Interviewer: The target is the head-to-tail stopper from Actinomycetaceae: MMDDWRVPVTRIRTADAGVDQYGEPIPGAEAQETLPAGMFAPGASSEPVTPGAAPVITSPTVYWPGQWPDVIASDVLLIAGVRYQVEGDPARWPMGLVATLRAVTEASQ

The starting design is a 91-residue minibinder: SERERLIRAGKSLVVALMELTLEKVDKASPEERQEVYDFAEIMIRKIVKATKGYEELKEFRELFLEFLRALRAENLEEARRIKEETMRKLQ

The predicted pose of the binder on its target:
């Protein structure tokens, strides 16, 4: 039907390796898993057509109609070359899974 | 809470699908636009039906249906206005 409405999604999940003898986190291994392609809206700051109005901002969102991939709040999703942190537990609707995202900058780690 | 997360996600989904639909309309040839509207209608009606148990989403369901009506009337200016209004209510 509209196959171009979906984009590839890769899940990046970091294993919990615990802490060292000084209480410092031990870096866990990253594991990548290909998820079903999802419908992705990258979010935007749109300039209003009305002069003087504030810009309108939306968060990136991915939706899997009729599917519920294994995604949790700690996951990072790689979509179109950009890393997105999953914001909160994804919503499990009867019509599919909805994840609200936040783009991750390299400086913020 | 779980209910608050579901409601926020539902609102975000409505806006996200409005944005995505308008992107697909903008990229579609005249011959392809009907397919875009057909798919949008299927998605919109499923979401409206699935969210009817949530009073908190009533306004978003109504805006989504108004958006669909604007698309089917090929009034893309109105469809964009409705999306912008819906985005403002998300905040």
């Amino acid at each position: 039907m509209m196959d171009d409405w979906r984009v590839p999604v890769t899940r990046i999940r970091t294993a919990d390796a615990g802490v060292d003898q000084y209480g410092e986190p031990i870096p866990g291994a990253e594991a990548q898993e290909t998820l079903p392609a999802g419908m992705f809206a990258p979010g935007a700051s749109s300039e209003p057509v009305t002069p003087g109005a504030a810009p309108v901002i939306t968060s990136p969102t991915v939706y899997w109609p009729g599917q519920w991939p294994d995604v949790i709040a700690s996951d990072v999703l790689l979509i179109a070359g950009v890393r997105y942190q999953v914001e909160g537990d994804p919503a499990r609707w009867p019509m599919g899974l909805v994840a609200t995202l936040r783009a991750v900058t390299e400086a913020s780690q | 809470s779980e209910r608050e997360r579901l409601i926020r996600a539902g609102k975000s989904l409505v806006v996200a699908l409005m944005e995505l639909t308008l992107e697909k309309v903008d990229k579609a040839s005249p011959e392809e636009r009907q397919e875009v509207y057909d798919f949008a209608e299927i998605m919109i009606r499923k979401i409206v039906k699935a969210t009817k148990g949530y009073e908190e989403l009533k306004e978003f369901r109504e805006l989504f249906l108004e958006f669909l009506r604007a698309l089917r009337a090929e009034n893309l200016e109105e469809a964009r206005r409705i999306k912008e209004e819906t985005m403002r209510k998300l905040q």

How does it sit?

Designer: Its first helix lays Leu13 against the target's Tyr63 and Val98. Binder residues Leu20, Thr21, Lys24, Val36 and Phe39 gather around target Trp5, while the binder's Leu6, Thr51, Tyr54 and Leu57 meet target Trp93. Every structure and binding effect we discuss is computed, not measured.

Interviewer: Could the binder hold tighter with histidine in place of Val15 and tryptophans in place of Ala50 and Gln91?

Designer: No, the predicted hold is looser. Trp50 rests against target Pro94 and Met95, but His15 gives up valine's packing against target Thr58. Position 91 remains peripheral.

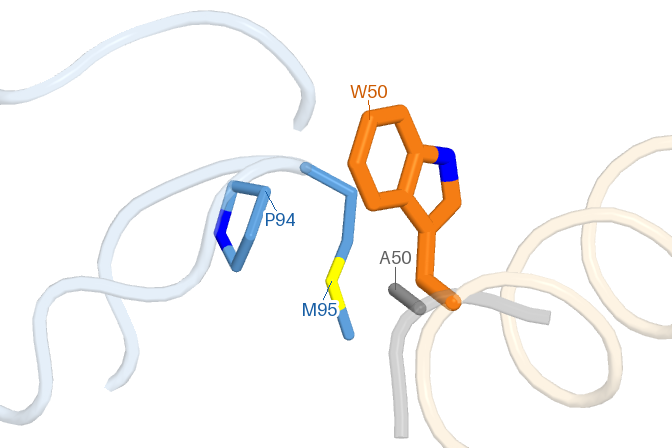
Tryptophan (orange) in place of Ala50 (gray), with target Pro94 and Met95 (blue). Here and below, any dashes link polar atoms that lie close in one sampled model; a bond that most other predictions lack is treated as absent in the text.

Interviewer: What happens with isoleucine in place of Ala9 and aspartates in place of Leu17 and Leu20?

Designer: Predicted binding deteriorates sharply, and no reliable pose emerges. Leu20 normally covers target Trp5 and Met39, a greasy patch where burying a charge is probably costly.

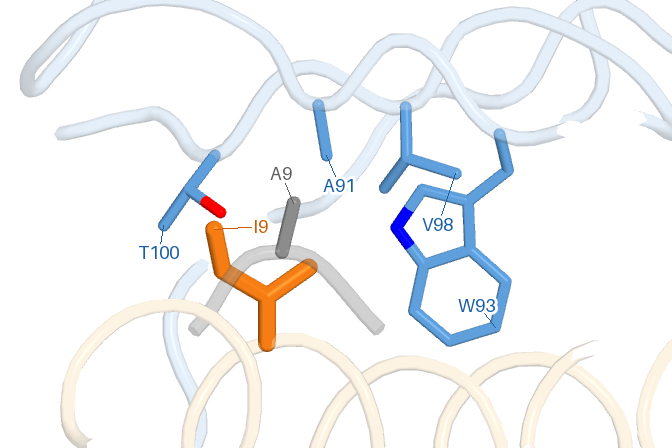
Isoleucine in place of Ala9, with target Ala91, Trp93 and Val98.

Interviewer: Is it harmful or helpful to put asparagine in place of Ala16, lysine in place of Glu19 and valine in place of Phe39?

Designer: Harmful, by prediction. Asn16 hydrogen-bonds to the target's Thr61 and Ser59 backbone, but Lys19 drops glutamate's bond to target Thr58. The binder's Ala9 and Leu20 also lose packing against target Val98 and Met39, respectively.

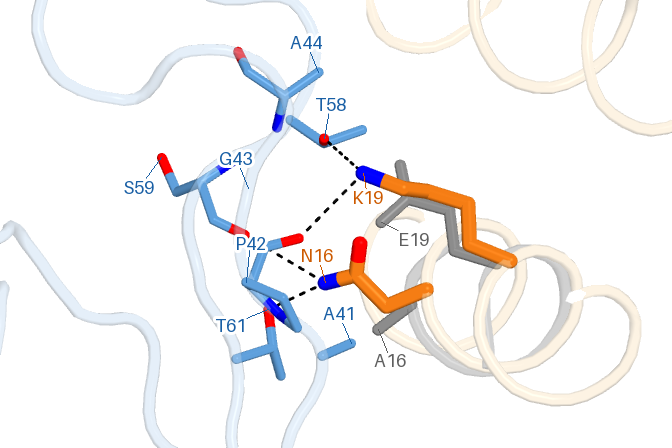
Asparagine in place of Ala16 and lysine in place of Glu19, with target Thr58 and Thr61.

Interviewer: Could asparagine in place of Ser12, isoleucine in place of Leu13, leucine in place of Thr51 and serine in place of Met87 tighten the hold?

Designer: No, a looser hold is expected, with an uncertain pose. Small, polar serine may be unable to replace methionine against target Val56 and Thr58.

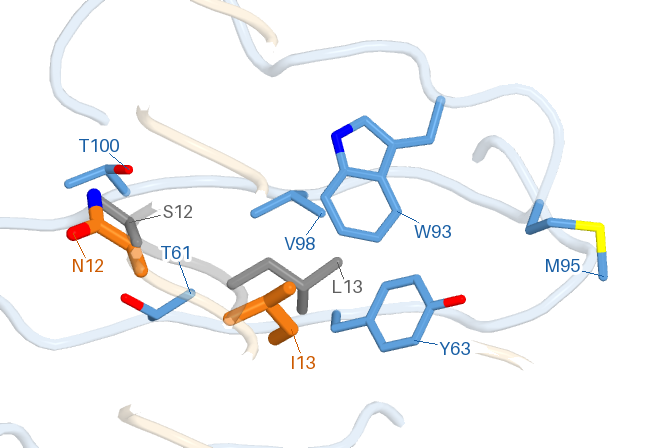
Isoleucine in place of Leu13 and asparagine in place of Ser12, with target Tyr63 and Val98.

Interviewer: What follows from phenylalanine in place of Leu13, proline in place of Glu19, glycine in place of Lys24 and lysine in place of Glu84?

Designer: Modelled binding falls steeply, without a dependable pose. Side chains that hydrogen-bond to target Thr58, Asp4 and Ser46 are replaced, and proline and glycine may destabilize the first helix.

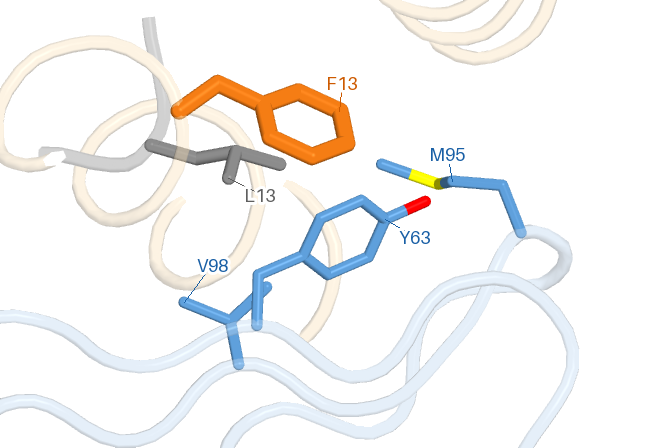
Phenylalanine in place of Leu13, laid onto the earlier pose, with target Tyr63 and Val98.

Interviewer: Do histidine in place of Ser12, glutamine in place of Val15, tryptophan in place of Ile47 and valine in place of Met87 hurt or help?

Designer: They are predicted to hurt badly. Three alter nonpolar residues lying against target Val56, Thr58 or Met95, but the pose is too doubtful to assign blame.

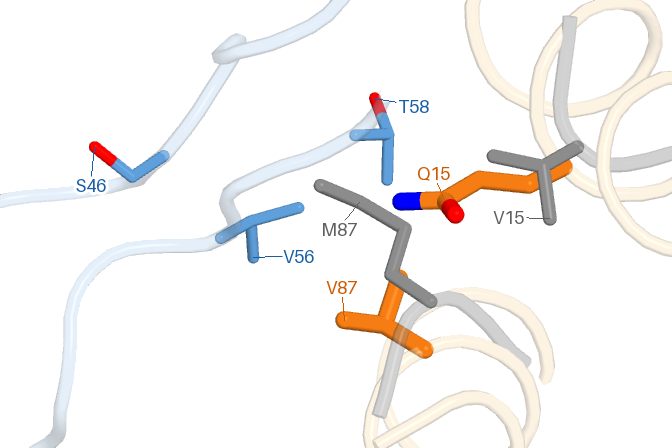
Valine in place of Met87 and glutamine in place of Val15, with target Val56 and Thr58.

Interviewer: Could isoleucine in place of Leu13, arginine in place of Glu19, leucine in place of Phe39 and proline in place of Leu90 strengthen the grip?

Designer: No, the computed grip weakens. Ile13 and Leu39 keep their partners, and position 19 switches its hydrogen bond from target Thr58 to the target's Pro42 backbone. Binder Val36 loses its packing against target Trp5, which may contribute.

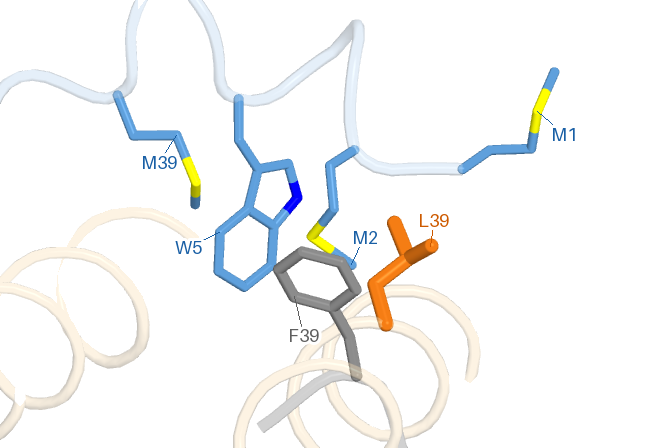
Leucine in place of Phe39, with target Met1, Met2 and Trp5.

Interviewer: What happens with glycine in place of Ala9, asparagine in place of Ser12, glutamine in place of Glu19 and isoleucine in place of Thr21?

Designer: Predicted binding improves greatly, and this candidate becomes the current lead. Asn12 gains a hydrogen bond to target Thr100, and Ile21 offers target Trp5 a greasier partner, though Gln19 loses the bond to target Thr58. Glycine may let the helix settle closer, since binder Arg5 and Leu17 now meet target Asp89 and Tyr63. No single edit can take the credit.

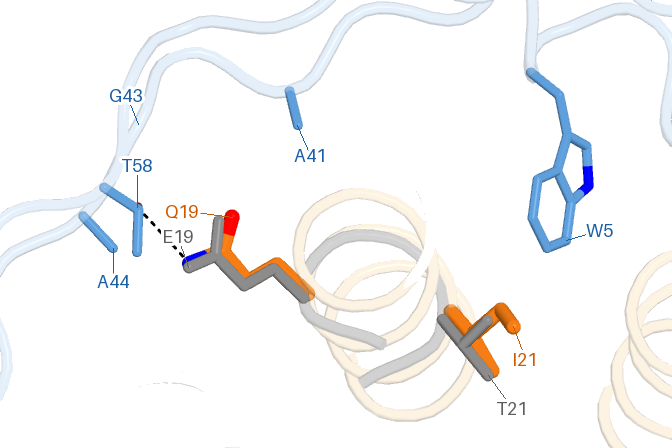
Glutamine in place of Glu19 and isoleucine in place of Thr21, with target Trp5 and Thr58.

Interviewer: Are glycines in place of Arg5 and Leu13, with lysine in place of Leu57, harmful or helpful?

Designer: Very harmful, the prediction suggests, with no trustworthy pose. The glycines strip side chains from beside target Asp89, Tyr63 and Val98, and lysine may suit target Trp93 less than leucine does.

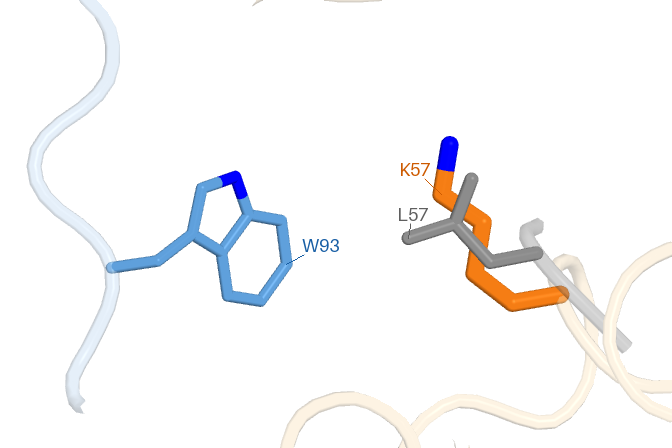
Lysine in place of Leu57, laid onto the earlier pose, with target Trp93.

Interviewer: Could lysine in place of Leu6, asparagine in place of Gln19, aspartate in place of Glu35 and leucine in place of Met43 tighten the hold?

Designer: No, the modelled hold is far looser. Lys6 bonds to the target's Arg92 backbone but forfeits leucine's packing against target Ala91 and its backbone hydrogen bond to target Trp93. The shorter Asp35 lets go of target Met1.

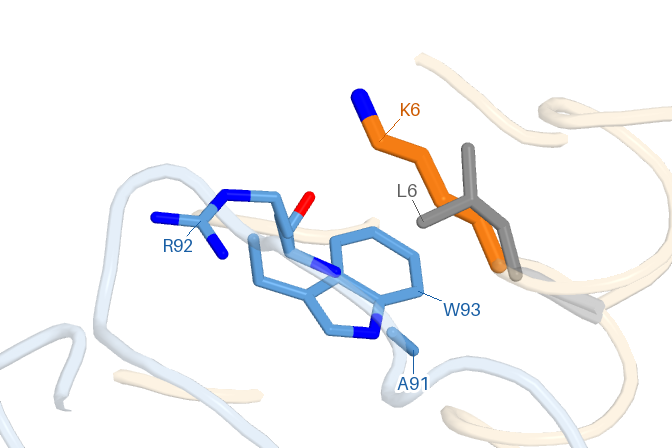
Lysine in place of Leu6, with target Ala91, Arg92 and Trp93.

Interviewer: How does binding respond to histidine in place of Arg5, glutamate in place of Leu57 and tyrosine in place of Gln91?

Designer: It is expected to deteriorate severely. The pose is unresolved, but a carboxylate probably substitutes poorly for leucine against target Trp93.

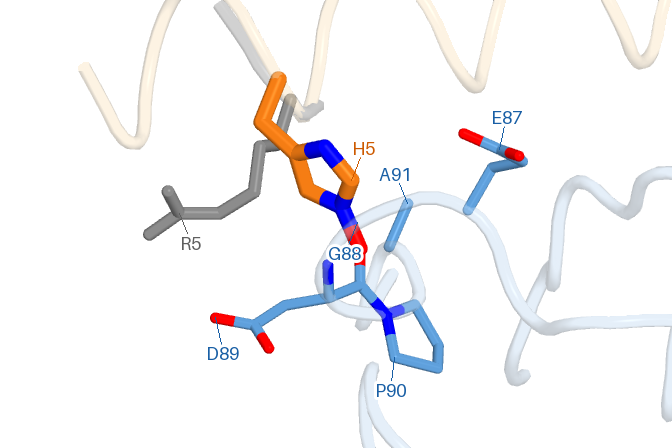
Histidine in place of Arg5, with target Glu87 and Asp89.

Interviewer: Does histidine in place of Arg5 hurt or help alongside glutamate in place of Asn12 and tyrosine in place of Ile47?

Designer: The combination badly hurts predicted binding. It alters the partners of target Asp89, Thr100 and Met95, but without a credible pose the cause stays open.

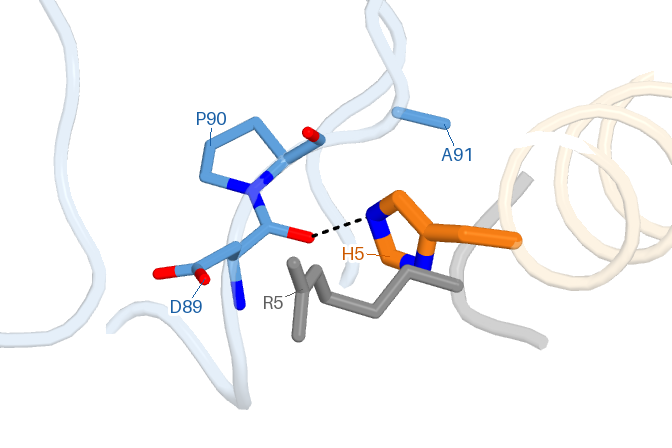
Histidine in place of Arg5, with target Asp89, Pro90 and Ala91.

Interviewer: Could isoleucine in place of Gly9, methionine in place of Glu32 and valine in place of Met87 give a firmer hold?

Designer: No, a much looser one is predicted. Ile9 presses against target Ala91 and Val98 while binder Leu6 loses target Trp93, as though the bulk props the helix away. Val87 gives up target Ala44 and Ser46 for Val56, and Met32 reaches target Met1.

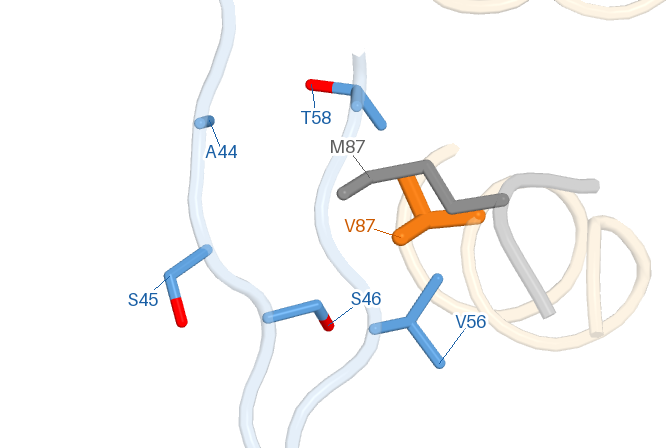
Valine in place of Met87, with target Ala44, Ser46 and Val56.

Interviewer: What happens with glutamate in place of Ile42, histidine in place of Met43 and phenylalanine in place of Ile47?

Designer: Computed binding improves, so these edits join the current lead. Position 43 moves from target Trp5 and Met39 to Pro65, and binder Leu20 gains target Phe40, perhaps reflecting better seating. Phe47 only grazes target Met95, and Glu42 makes no lasting contact.

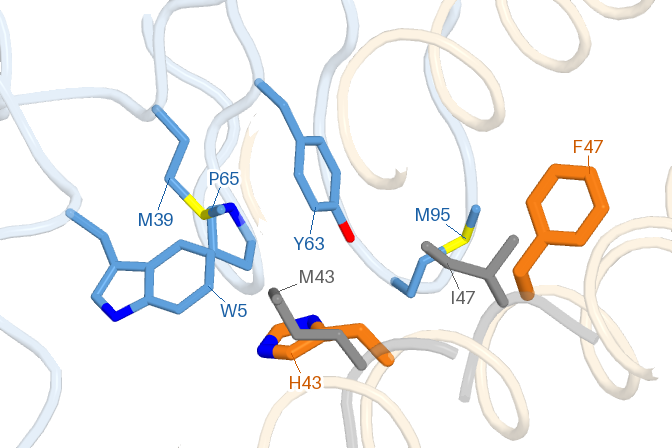
Histidine in place of Met43 and phenylalanine in place of Ile47, with target Pro65 and Met95.

Interviewer: Are glutamate in place of Gln19, threonine in place of Ile21 and isoleucine in place of Phe47 harmful or helpful?

Designer: Neither, by prediction, so the current lead stays. Glu19 loses glutamine's bond to the target's Pro42 backbone, Thr21 still meets target Trp5, and Ile47 regains target Met95. All three restore starting residues, suggesting the earlier gains owe more to the other edits.

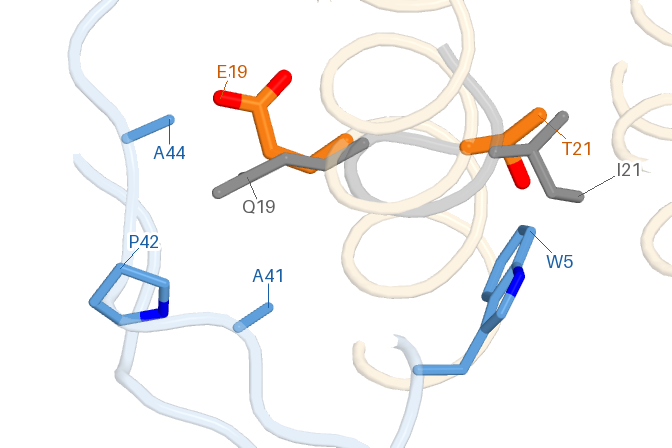
Glutamate in place of Gln19 and threonine in place of Ile21, with target Trp5 and Ala44.

Interviewer: Could lysine in place of Leu6, glutamate in place of Arg8, asparagine in place of Ala16 and valine in place of Phe39 tighten the grip?

Designer: No, the expected grip is far weaker. Lys6 and Asn16 form new hydrogen bonds, but binder Asn12, Leu17 and Leu20 lose target Thr100, Tyr63 and Phe40, respectively. The new bonds may come at the expense of the helix's overall fit.

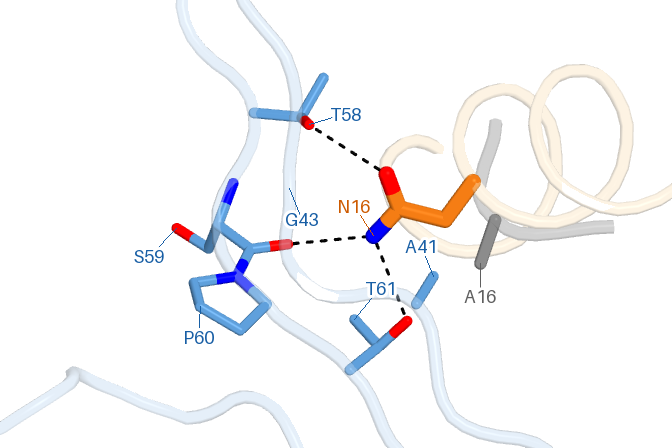
Asparagine in place of Ala16, with target Thr58, Ser59 and Thr61.

Interviewer: What comes of glutamine in place of Gly9, tyrosine in place of Phe60 and lysine in place of Glu62?

Designer: Modelled binding deteriorates. Gln9 adds hydrogen bonds to target Asp89 and Thr100, while the other two stay off the interface, so the contacts don't explain the decline.

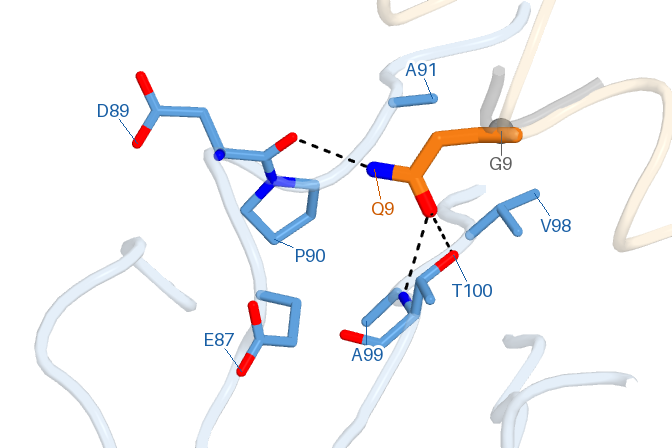
Glutamine in place of Gly9, with target Asp89, Val98 and Thr100.

Interviewer: Do arginine in place of Lys24, valine in place of Phe39, serine in place of Ala50 and histidine in place of Tyr54 hurt or help?

Designer: Neither, as computed, and they are not kept. Arg24 preserves the positive charge and salt bridge to target Asp4. Ser50 and His54 retain their partners, and Val39 still touches target Trp5, though it loses target Met2 and Met39.

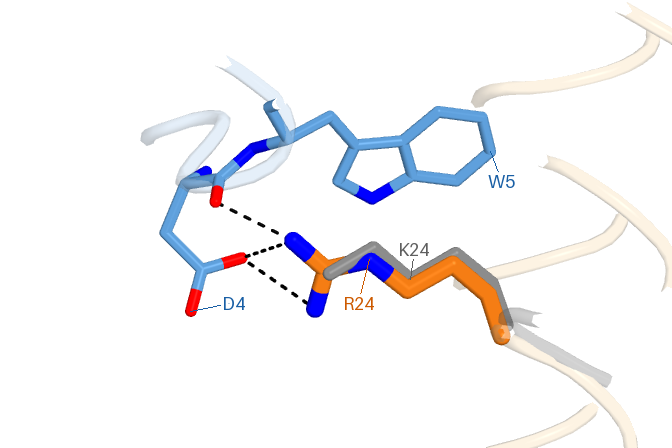
Arginine in place of Lys24, with target Asp4 and Trp5.

Interviewer: Could leucine in place of Gly9, isoleucine in place of Val15, methionine in place of Phe39 and phenylalanine in place of His43 tighten the hold?

Designer: No, the predicted hold loosens greatly. Leu9 and Phe43 add packing, yet binder Leu6 loses its backbone bond to target Trp93, and binder Leu17 leaves target Tyr63. Bulk at position 9 may again displace the helix.

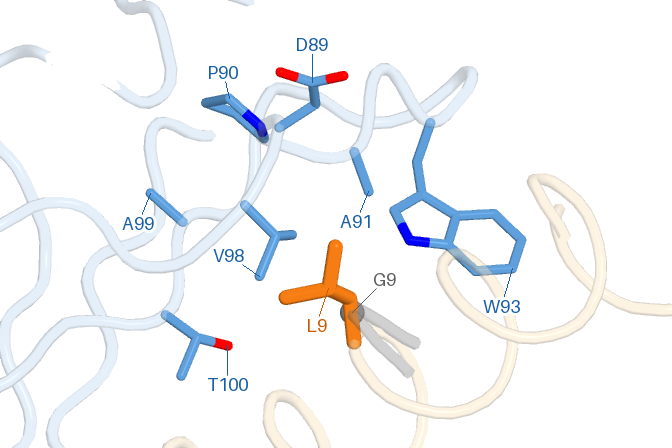
Leucine in place of Gly9, with target Ala91, Trp93 and Val98.

Interviewer: Which design comes out best?

Designer: The one carrying Gly9, Asn12, Gln19, Ile21, Glu42, His43 and Phe47. It has a confidently modelled interface and is predicted to bind far better than the start.

Its sequence is: SERERLIRGGKNLVVALMQLILEKVDKASPEERQEVYDFAEEHIRKFVKATKGYEELKEFRELFLEFLRALRAENLEEARRIKEETMRKLQ

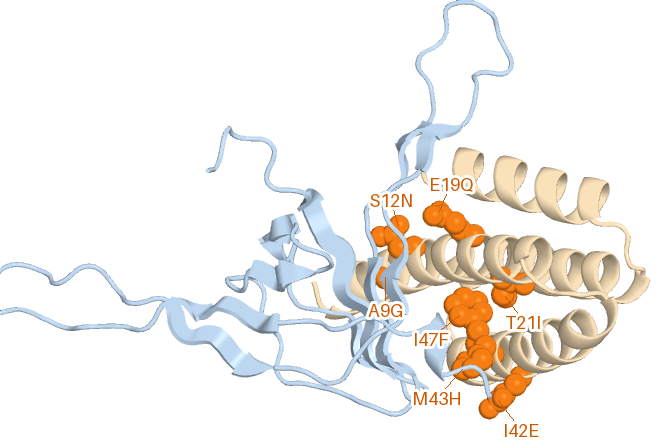
The final complex, target pale blue and binder pale orange, with side chains changed from the start as orange spheres.

Interviewer: What does this target want from a binder?

Designer: The predictions favor largely nonpolar cover for two target tryptophans: binder Leu20, Val36 and Phe39 at Trp5, and binder Leu6, Tyr54 and Leu57 at Trp93. They also favor leucines at binder positions 13 and 17 against target Tyr63, asparagine at 12 for target Thr100, a positive charge at 24 for target Asp4, histidine at 43 by target Pro65 and methionine at 87 by target Thr58.

Small residues seem to suit binder positions 9 and 16, glycine and alanine respectively. Because edits come in groups, each preference is an inference, but the predictions argue against bulk at those two sites, proline within the first helix, and charges replacing the interface leucines.